The target is dodecin from Bacillota, a small protein from a family known for binding flavins. The site considered here spans one face of its helix, the neighboring strand and the adjoining loops, offering hydrophobic side chains alongside polar groups and exposed backbone.

Target sequence: MVVKVIELVGTSSHNWTDAVDNAVMEASRSIDDILGVEVTNFTANIDNGHIAEYKADVKVAFKVNH

Starting binder sequence: SRNERTLRRELKRIKEVLAELERRGISPLEDPEKLFSLSIETLAEMMAAIAGFIVAAKNAGAYESDPEIRALAKRGLRIFNAMLDVLLEKARQQ

Backbone model:
């Protein structure tokens, strides 16, 4: 069995949890068999003292199918 | 400073999450199956508090300079990922 890992950056204007969900949803568009998801980091873009964009670094593991 | 005030606020929030888990009898890393007793809404709120603390700790330089803050941030990320696994599974069951 071979497992492939890809890394994504999810983003959201609302919160970090939504940023993660957006990354998982995007991965799910092309990957049928996701085995696991791991957040490795949280960051944010700041604009005029406010968070303009929530960002999450995400690793998605999936099984290589035939 | 503003970053230090933010960190104090976010530290209080993550401590409240940990206290609530304890009150519910949930050890999220030792017995993550008990996280299924939390609603998706409650999981999302707790996860937001954890993420906010991790970012605040890094912004204040405390992740680099304070071993206790760093340890809490690392444990928090593990808890966040345990909650994420549960949240995704609950969503799949719908």
């Amino acid at each position: 069995m071979v497992v492939k890992v890809i890394e994504l950056v999810g983003t959201s204007s609302h919160n970090w949890t939504d940023a993660v969900d957006n990354a998982v949803m995007e991965a799910s568009r092309s990957i049928d068999d996701i085995l696991g998801v791991e957040v490795t980091n949280f960051t944010a873009n700041i604009d005029n003292g406010h968070i303009a964009e929530y960002k999450a670094d995400v690793k998605v593991a999936f099984k290589v199918n035939h | 400073s503003r970053n230090e005030r933010t960190l104090r606020r976010e530290l209080k929030r993550i401590k409240e999450v940990l206290a609530e888990l304890e009150r519910r009898g949930i050890s999220p890393l030792e017995d993550p199956e008990k996280l299924f007793s939390l609603s998706i809404e409650t999981l999302a709120e707790m996860m937001a508090a954890i993420a906010g603390f991790i970012v605040a700790a890094k912004n204040a330089g405390a992740y680099e300079s304070d071993p206790e803050i760093r340890a809490l941030a690392k444990r928090g990320l593990r808890i966040f990922n345990a909650m994420l696994d549960v949240l995704l599974e609950k969503a799949r069951q719908q």

The binder is a 94-residue minibinder that meets the target through its third and fourth helices. Helix 3 lies against target Trp16, Asn41 and Phe42, while helix 4 covers target Val20, Val24 and the strand from Val37 to Phe42.

All structures and binding effects described here are inferred by computation, and none is an experimental observation. Each variant is compared with the template, the best design up to that point, and a substitution is carried forward only where stated.

## Isoleucine 54 to alanine

The predicted affinity of the isoleucine 54 to alanine variant comes out far behind the template's. Binder Ile54, on helix 3, rests against target Phe42, and with alanine there is no reliably modelled complex. A methyl group probably cannot reach far enough to cover the aromatic ring.

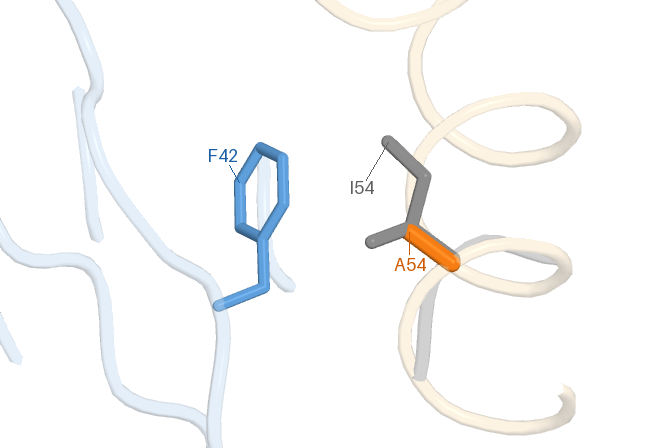
Isoleucine 54 to alanine, laid onto the template's pose near target Phe42, with the old side chain gray, the new one orange and target residues blue. In every panel, a dashed line is a polar contact in that particular model; only those that persist from model to model count as bonds in the text.

## Methionine 47 to leucine

With methionine 47 changed to leucine, the binder is predicted to hold the target less firmly. Met47, on helix 3, only grazes target Thr17, yet the variant's placement becomes uncertain. So light a contact does not readily explain the loss.

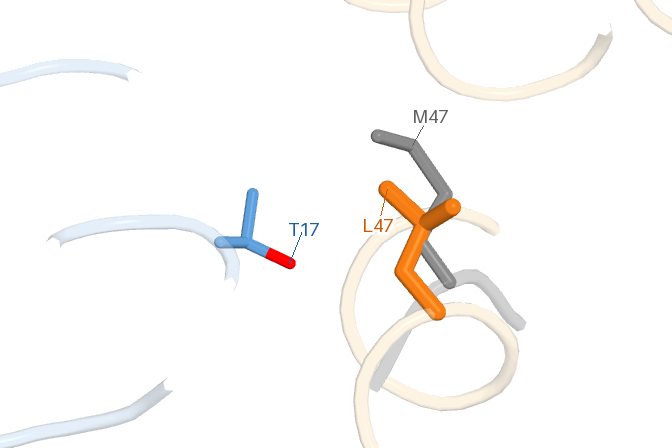
Methionine 47 to leucine, beside target Thr17.

## Lysine 58 to tyrosine

Once lysine 58 is changed to tyrosine, the design is expected to become a weaker binder. Lys58 reaches from helix 3 to hydrogen bond with target Asn41, whereas the variant has no dependable bound arrangement. Tyrosine can also donate a hydrogen bond, but its rigid ring may put the donor out of position.

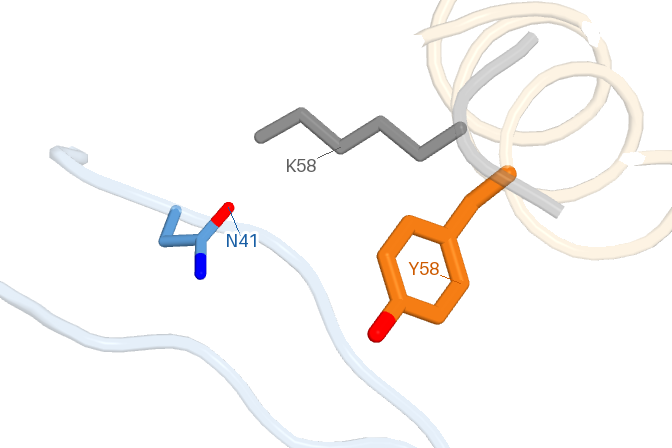
Lysine 58 to tyrosine, shown with target Asn41.

## Phenylalanine 80 to tryptophan

The phenylalanine 80 to tryptophan change is computed to be roughly neutral for binding. On helix 4, Phe80 sits among target Val20, Val39 and Phe42. Tryptophan keeps these partners and adds target Thr17, but binder Leu88 loses its contact with target Val37. The gain and loss may cancel, and the template keeps phenylalanine.

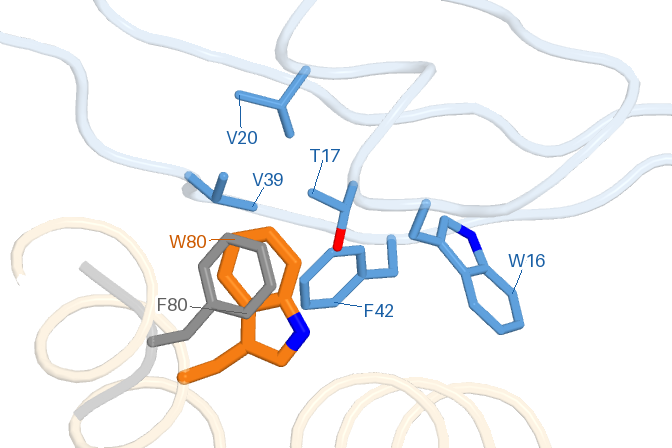
Phenylalanine 80 to tryptophan, among target Trp16, Thr17, Val20, Val39 and Phe42.

## Alanine 51 to tryptophan

Set against the template, the alanine 51 to tryptophan variant falls far behind in modelled affinity. The methyl group of Ala51, on helix 3, nestles against target Trp16 and Phe42. No convincing complex emerges with tryptophan, whose bulky indole probably has no room between the helix and those rings.

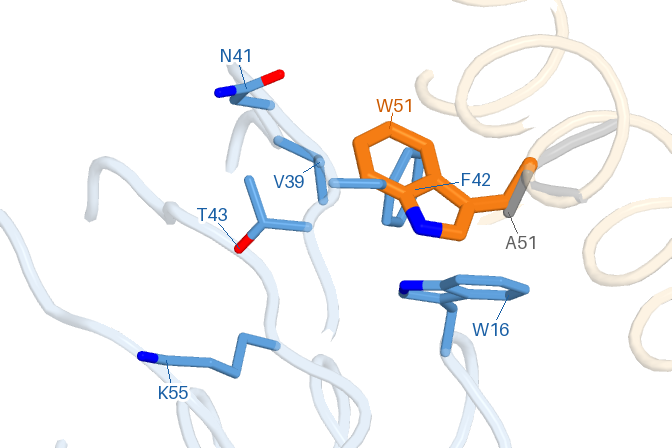
Alanine 51 to tryptophan, overlaid on the template's pose with target residues including Trp16 and Phe42.

## Leucine 84 to serine

With leucine 84 changed to serine, the binder is expected to grip the target less firmly. Leu84 extends from helix 4 to target Val20 and Val37, bridging the target's helix and strand. The variant cannot be placed with confidence, and a short, polar serine is plausibly a poor partner for these valines.

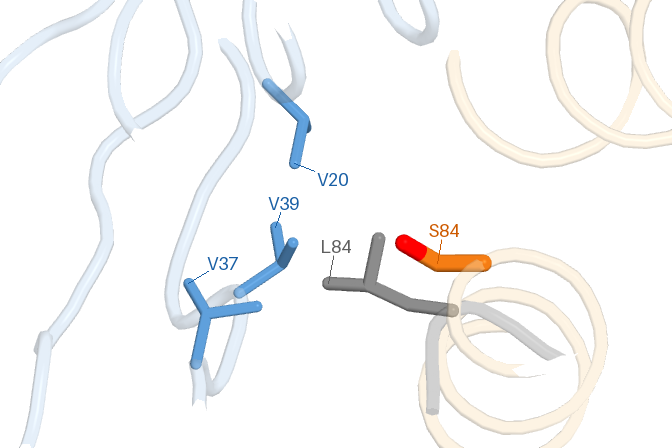
Leucine 84 to serine, facing target Val20, Val37 and Val39.

## Alanine 51 to leucine

Once alanine 51 is changed to leucine, the design becomes a much weaker binder in the prediction. Alanine's fit against target Trp16 and Phe42 gives way to an uncertain binding mode. Leucine is hydrophobic and smaller than tryptophan, yet it too seems to exceed the available space.

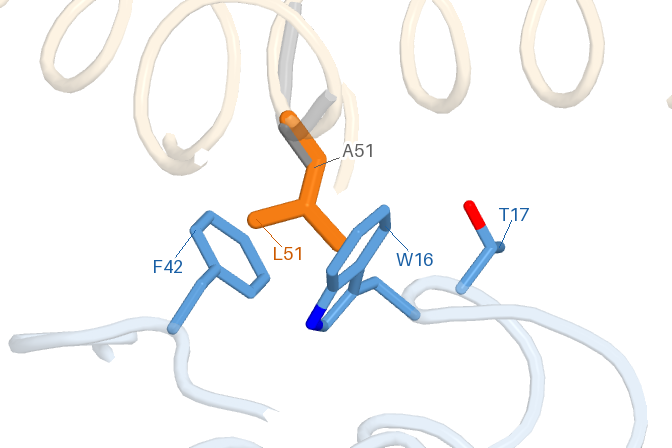
Alanine 51 to leucine, superimposed on the template's pose near target Trp16, Thr17 and Phe42.

## Leucine 88 to aspartate

The leucine 88 to aspartate change is predicted to hurt binding severely. Leu88, toward the end of helix 4, covers target Val24 and Val37, and the variant finds no well-defined position on the target. Aspartate likely gives up that hydrophobic contact while bringing a charge to a surface that cannot replace its surrounding water.

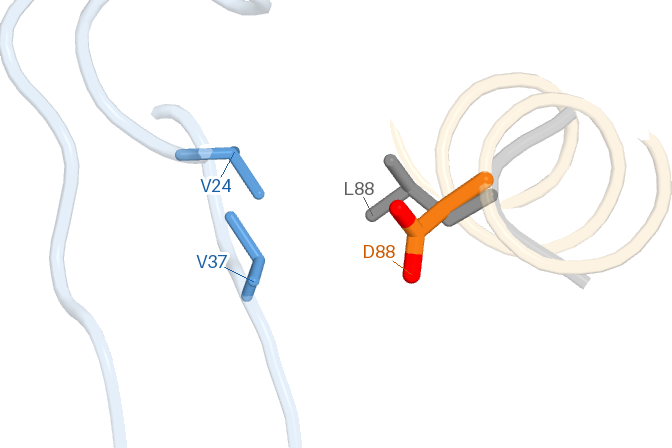
Leucine 88 to aspartate, laid onto the template's pose beside target Val24 and Val37.

## Alanine 48 to aspartate

The computed affinity of the alanine 48 to aspartate variant comes out far ahead of the template's. Ala48, on helix 3, merely brushes target Thr17. Aspartate lies against target Asn15 and hydrogen bonds to the backbone of target Trp16 and Thr17, as well as to the Thr17 side chain.

These residues begin the target's helix, where backbone NH groups lack their usual helical partners. A carboxylate suits both those free donors and the partial positive charge at a helix's amino end, so capping the helix is a likely source of the gain. This variant becomes the template.

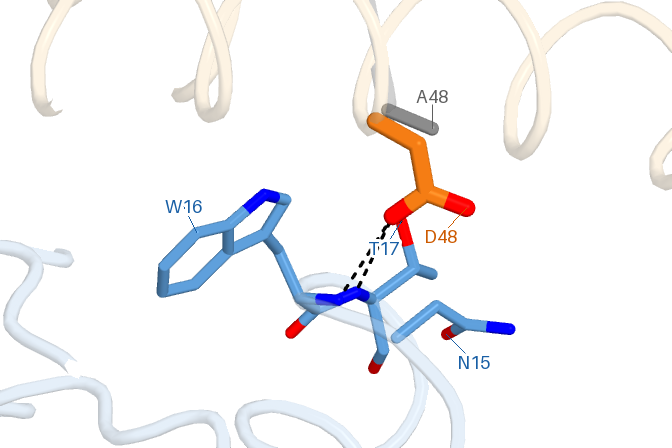
Alanine 48 to aspartate, next to target Asn15, Trp16 and Thr17.

## Aspartate 48 to tyrosine

With aspartate 48 changed to tyrosine, the binder is modelled as holding the target far less firmly. The carboxylate that bonds to target Trp16 and Thr17 is gone, and no trustworthy complex results. A large, neutral ring presumably cannot reproduce the cap and may crowd the helix end.

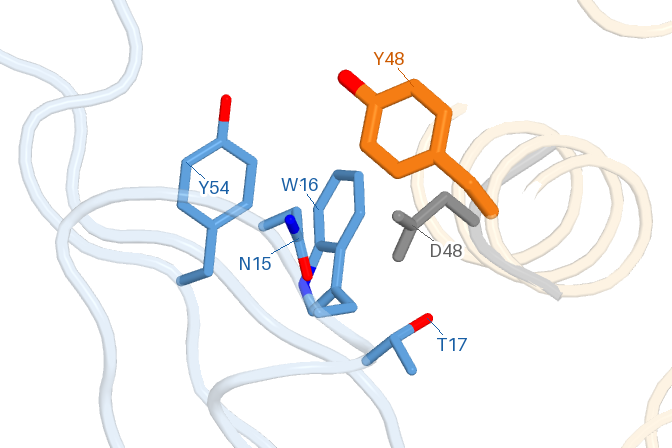
Aspartate 48 to tyrosine, with target Asn15, Trp16, Thr17 and Tyr54.

## Leucine 84 to serine, alongside Asp48

Once leucine 84 to serine is introduced into the template carrying Asp48, the design is predicted to become a far weaker binder. Leucine touches target Val20 and Val37, while serine makes no lasting contact with the target. The hydrogen bonds from helix 3 apparently cannot stand in for this packing on helix 4.

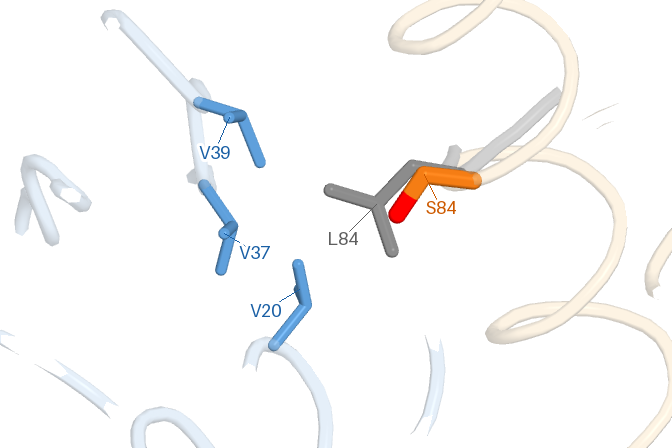
Leucine 84 to serine, near target Val20, Val37 and Val39.

## Lysine 58 to leucine

The lysine 58 to leucine change is expected to hurt binding greatly. Lysine's hydrogen bond to target Asn41 is replaced by glancing contact with target Asn41 and Phe42. Together with the tyrosine result, this suggests that the position needs a flexible side chain with a polar tip.

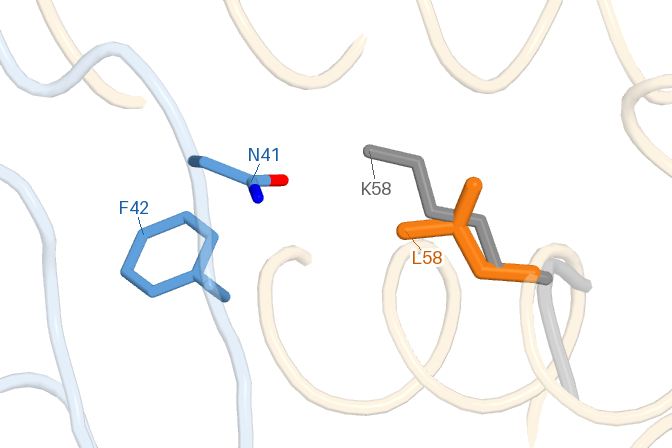
Lysine 58 to leucine, beside target Asn41 and Phe42.

## Asparagine 59 to arginine

In predicted affinity, the asparagine 59 to arginine variant comes out ahead of the template. Asn59, on helix 3, has no persistent partner on the target, whereas arginine lies against target Ile46. The benefit probably comes from reach, since arginine's long side chain can pack against a hydrophobic group despite its charged end. Arg59 joins Asp48 in the template.

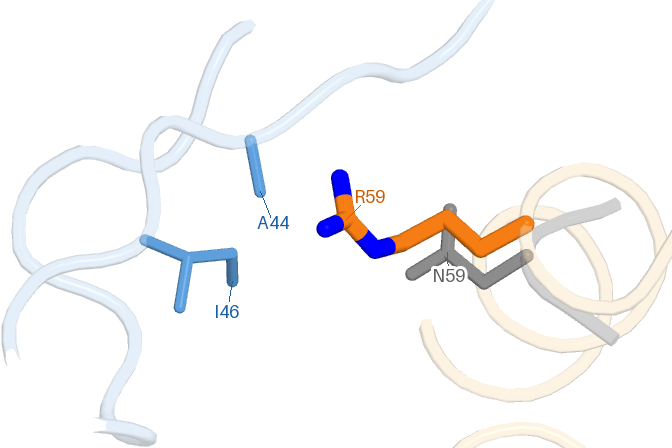
Asparagine 59 to arginine, shown with target Ala44 and Ile46.

## Alanine 51 to valine

With alanine 51 changed to valine, the binder's computed hold on the target is much less firm. Valine still meets target Trp16 and Phe42, but other contacts suffer. Binder Met47 parts from target Thr17, and binder Asp48 loses both its contact with target Asn15 and its hydrogen bond to the target's Trp16 backbone. Even modest extra bulk seems to wedge helix 3 away, consistent with the leucine and tryptophan results.

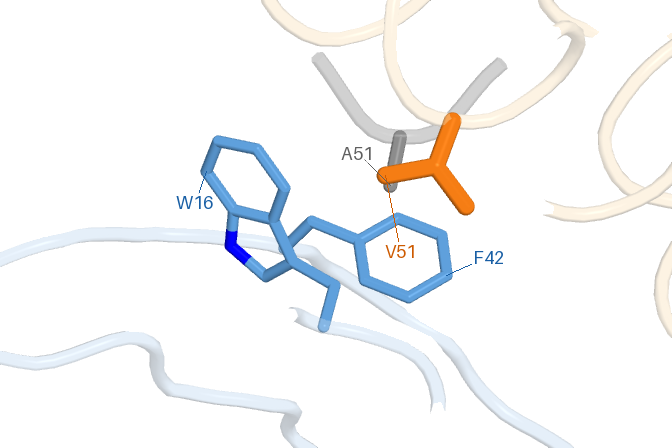
Alanine 51 to valine, against target Trp16 and Phe42.

## Asparagine 81 to leucine

Once asparagine 81 is changed to leucine, the design is expected to bind far more weakly. Asn81, on helix 4, contacts target Glu38 and Val39 and hydrogen bonds to the Val39 backbone. With leucine, the bound arrangement is unresolved. Although similar in size, leucine lacks the amide and would probably leave the strand's exposed backbone without a partner.

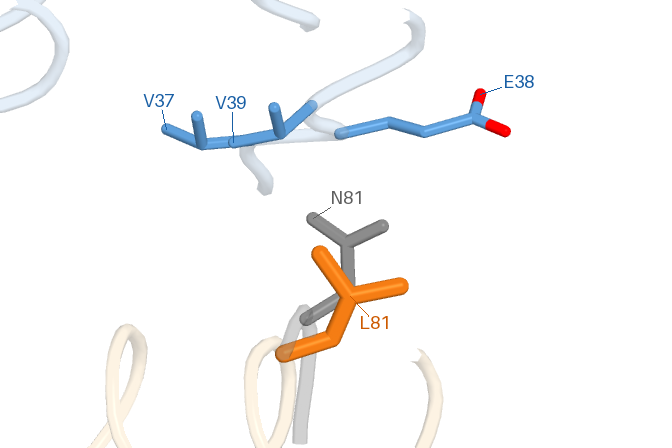
Asparagine 81 to leucine, along target Val37, Glu38 and Val39.

## Leucine 87 to arginine

The leucine 87 to arginine change is predicted to help binding. Leu87, on helix 4, does not consistently reach the target, but arginine forms a salt bridge with Asp21 on the target's helix. Pairing these charges likely extends the interface beside the hydrophobic patch. The template now carries Arg87 as well.

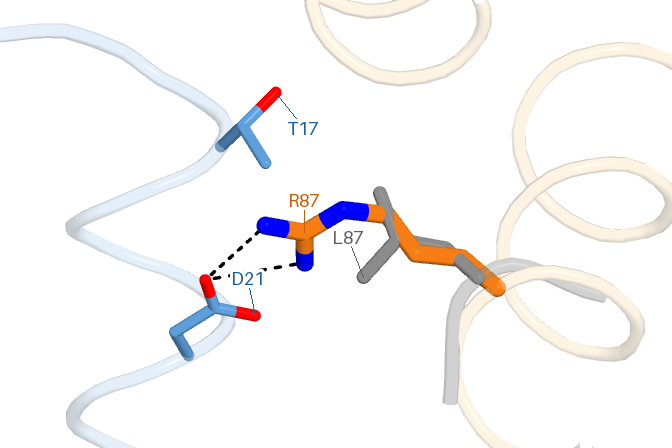
Leucine 87 to arginine, near target Thr17 and Asp21.

## Asparagine 81 to valine

The modelled affinity of the asparagine 81 to valine variant falls far behind the template's. Valine's side chain cannot make asparagine's hydrogen bond to the backbone of target Val39, and the variant has no reliable placement. As both leucine and the smaller valine fare poorly, the missing amide is a likelier cause than size.

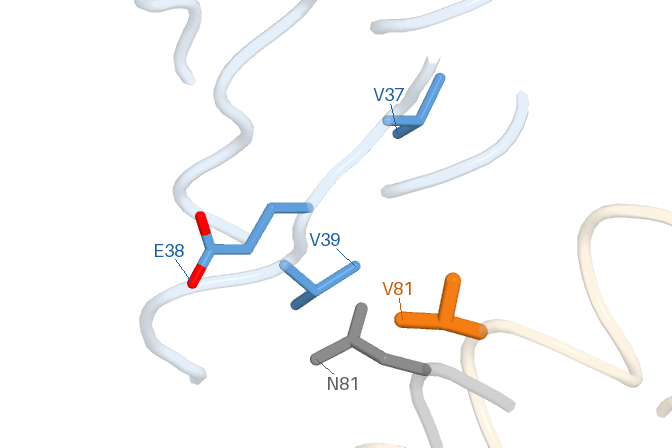
Asparagine 81 to valine, beside target Val37, Glu38 and Val39.

## What this target wants from a binder

The best design overall combines alanine 48 to aspartate, asparagine 59 to arginine and leucine 87 to arginine. It is predicted to bind far better than the starting design, and its interface is modelled with confidence.

Final binder sequence: SRNERTLRRELKRIKEVLAELERRGISPLEDPEKLFSLSIETLAEMMDAIAGFIVAAKRAGAYESDPEIRALAKRGLRIFNAMLDVRLEKARQQ

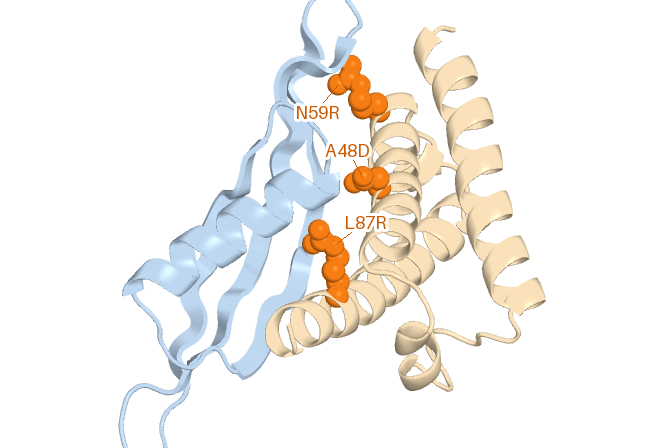
The whole final complex, with the target pale blue, the binder pale orange and the side chains that differ from the start as orange spheres.

The predictions favor a hydrophobic center with closely matched shapes. On helix 3, binder Ala51 and Val55 meet target Trp16 and Phe42, with binder Ile54 also covering Phe42. Position 51 does best kept small, while position 54 appears to need its bulk. On helix 4, Leu77, Phe80, Leu84 and Leu88 cover the patch around target Val20, Val37 and Val39, and position 80 accepts tryptophan without clear benefit.

Around this center, the predictions favor polar side chains with specific partners. Binder Asp48 caps the target's helix, binder Asn81 bonds to the backbone of target Val39, and binder Lys58 reaches target Asn41. At the margins, binder Arg59 adds packing against target Ile46, and binder Arg87 pairs with target Asp21.

The same predictions argue against enlarging position 51, trimming position 54, placing short polar or charged residues at 84 or 88, and exchanging the hydrogen-bonding side chains at 48, 58 or 81 for aliphatic or aromatic ones. They also prefer methionine to leucine at position 47, for reasons the contacts leave unclear.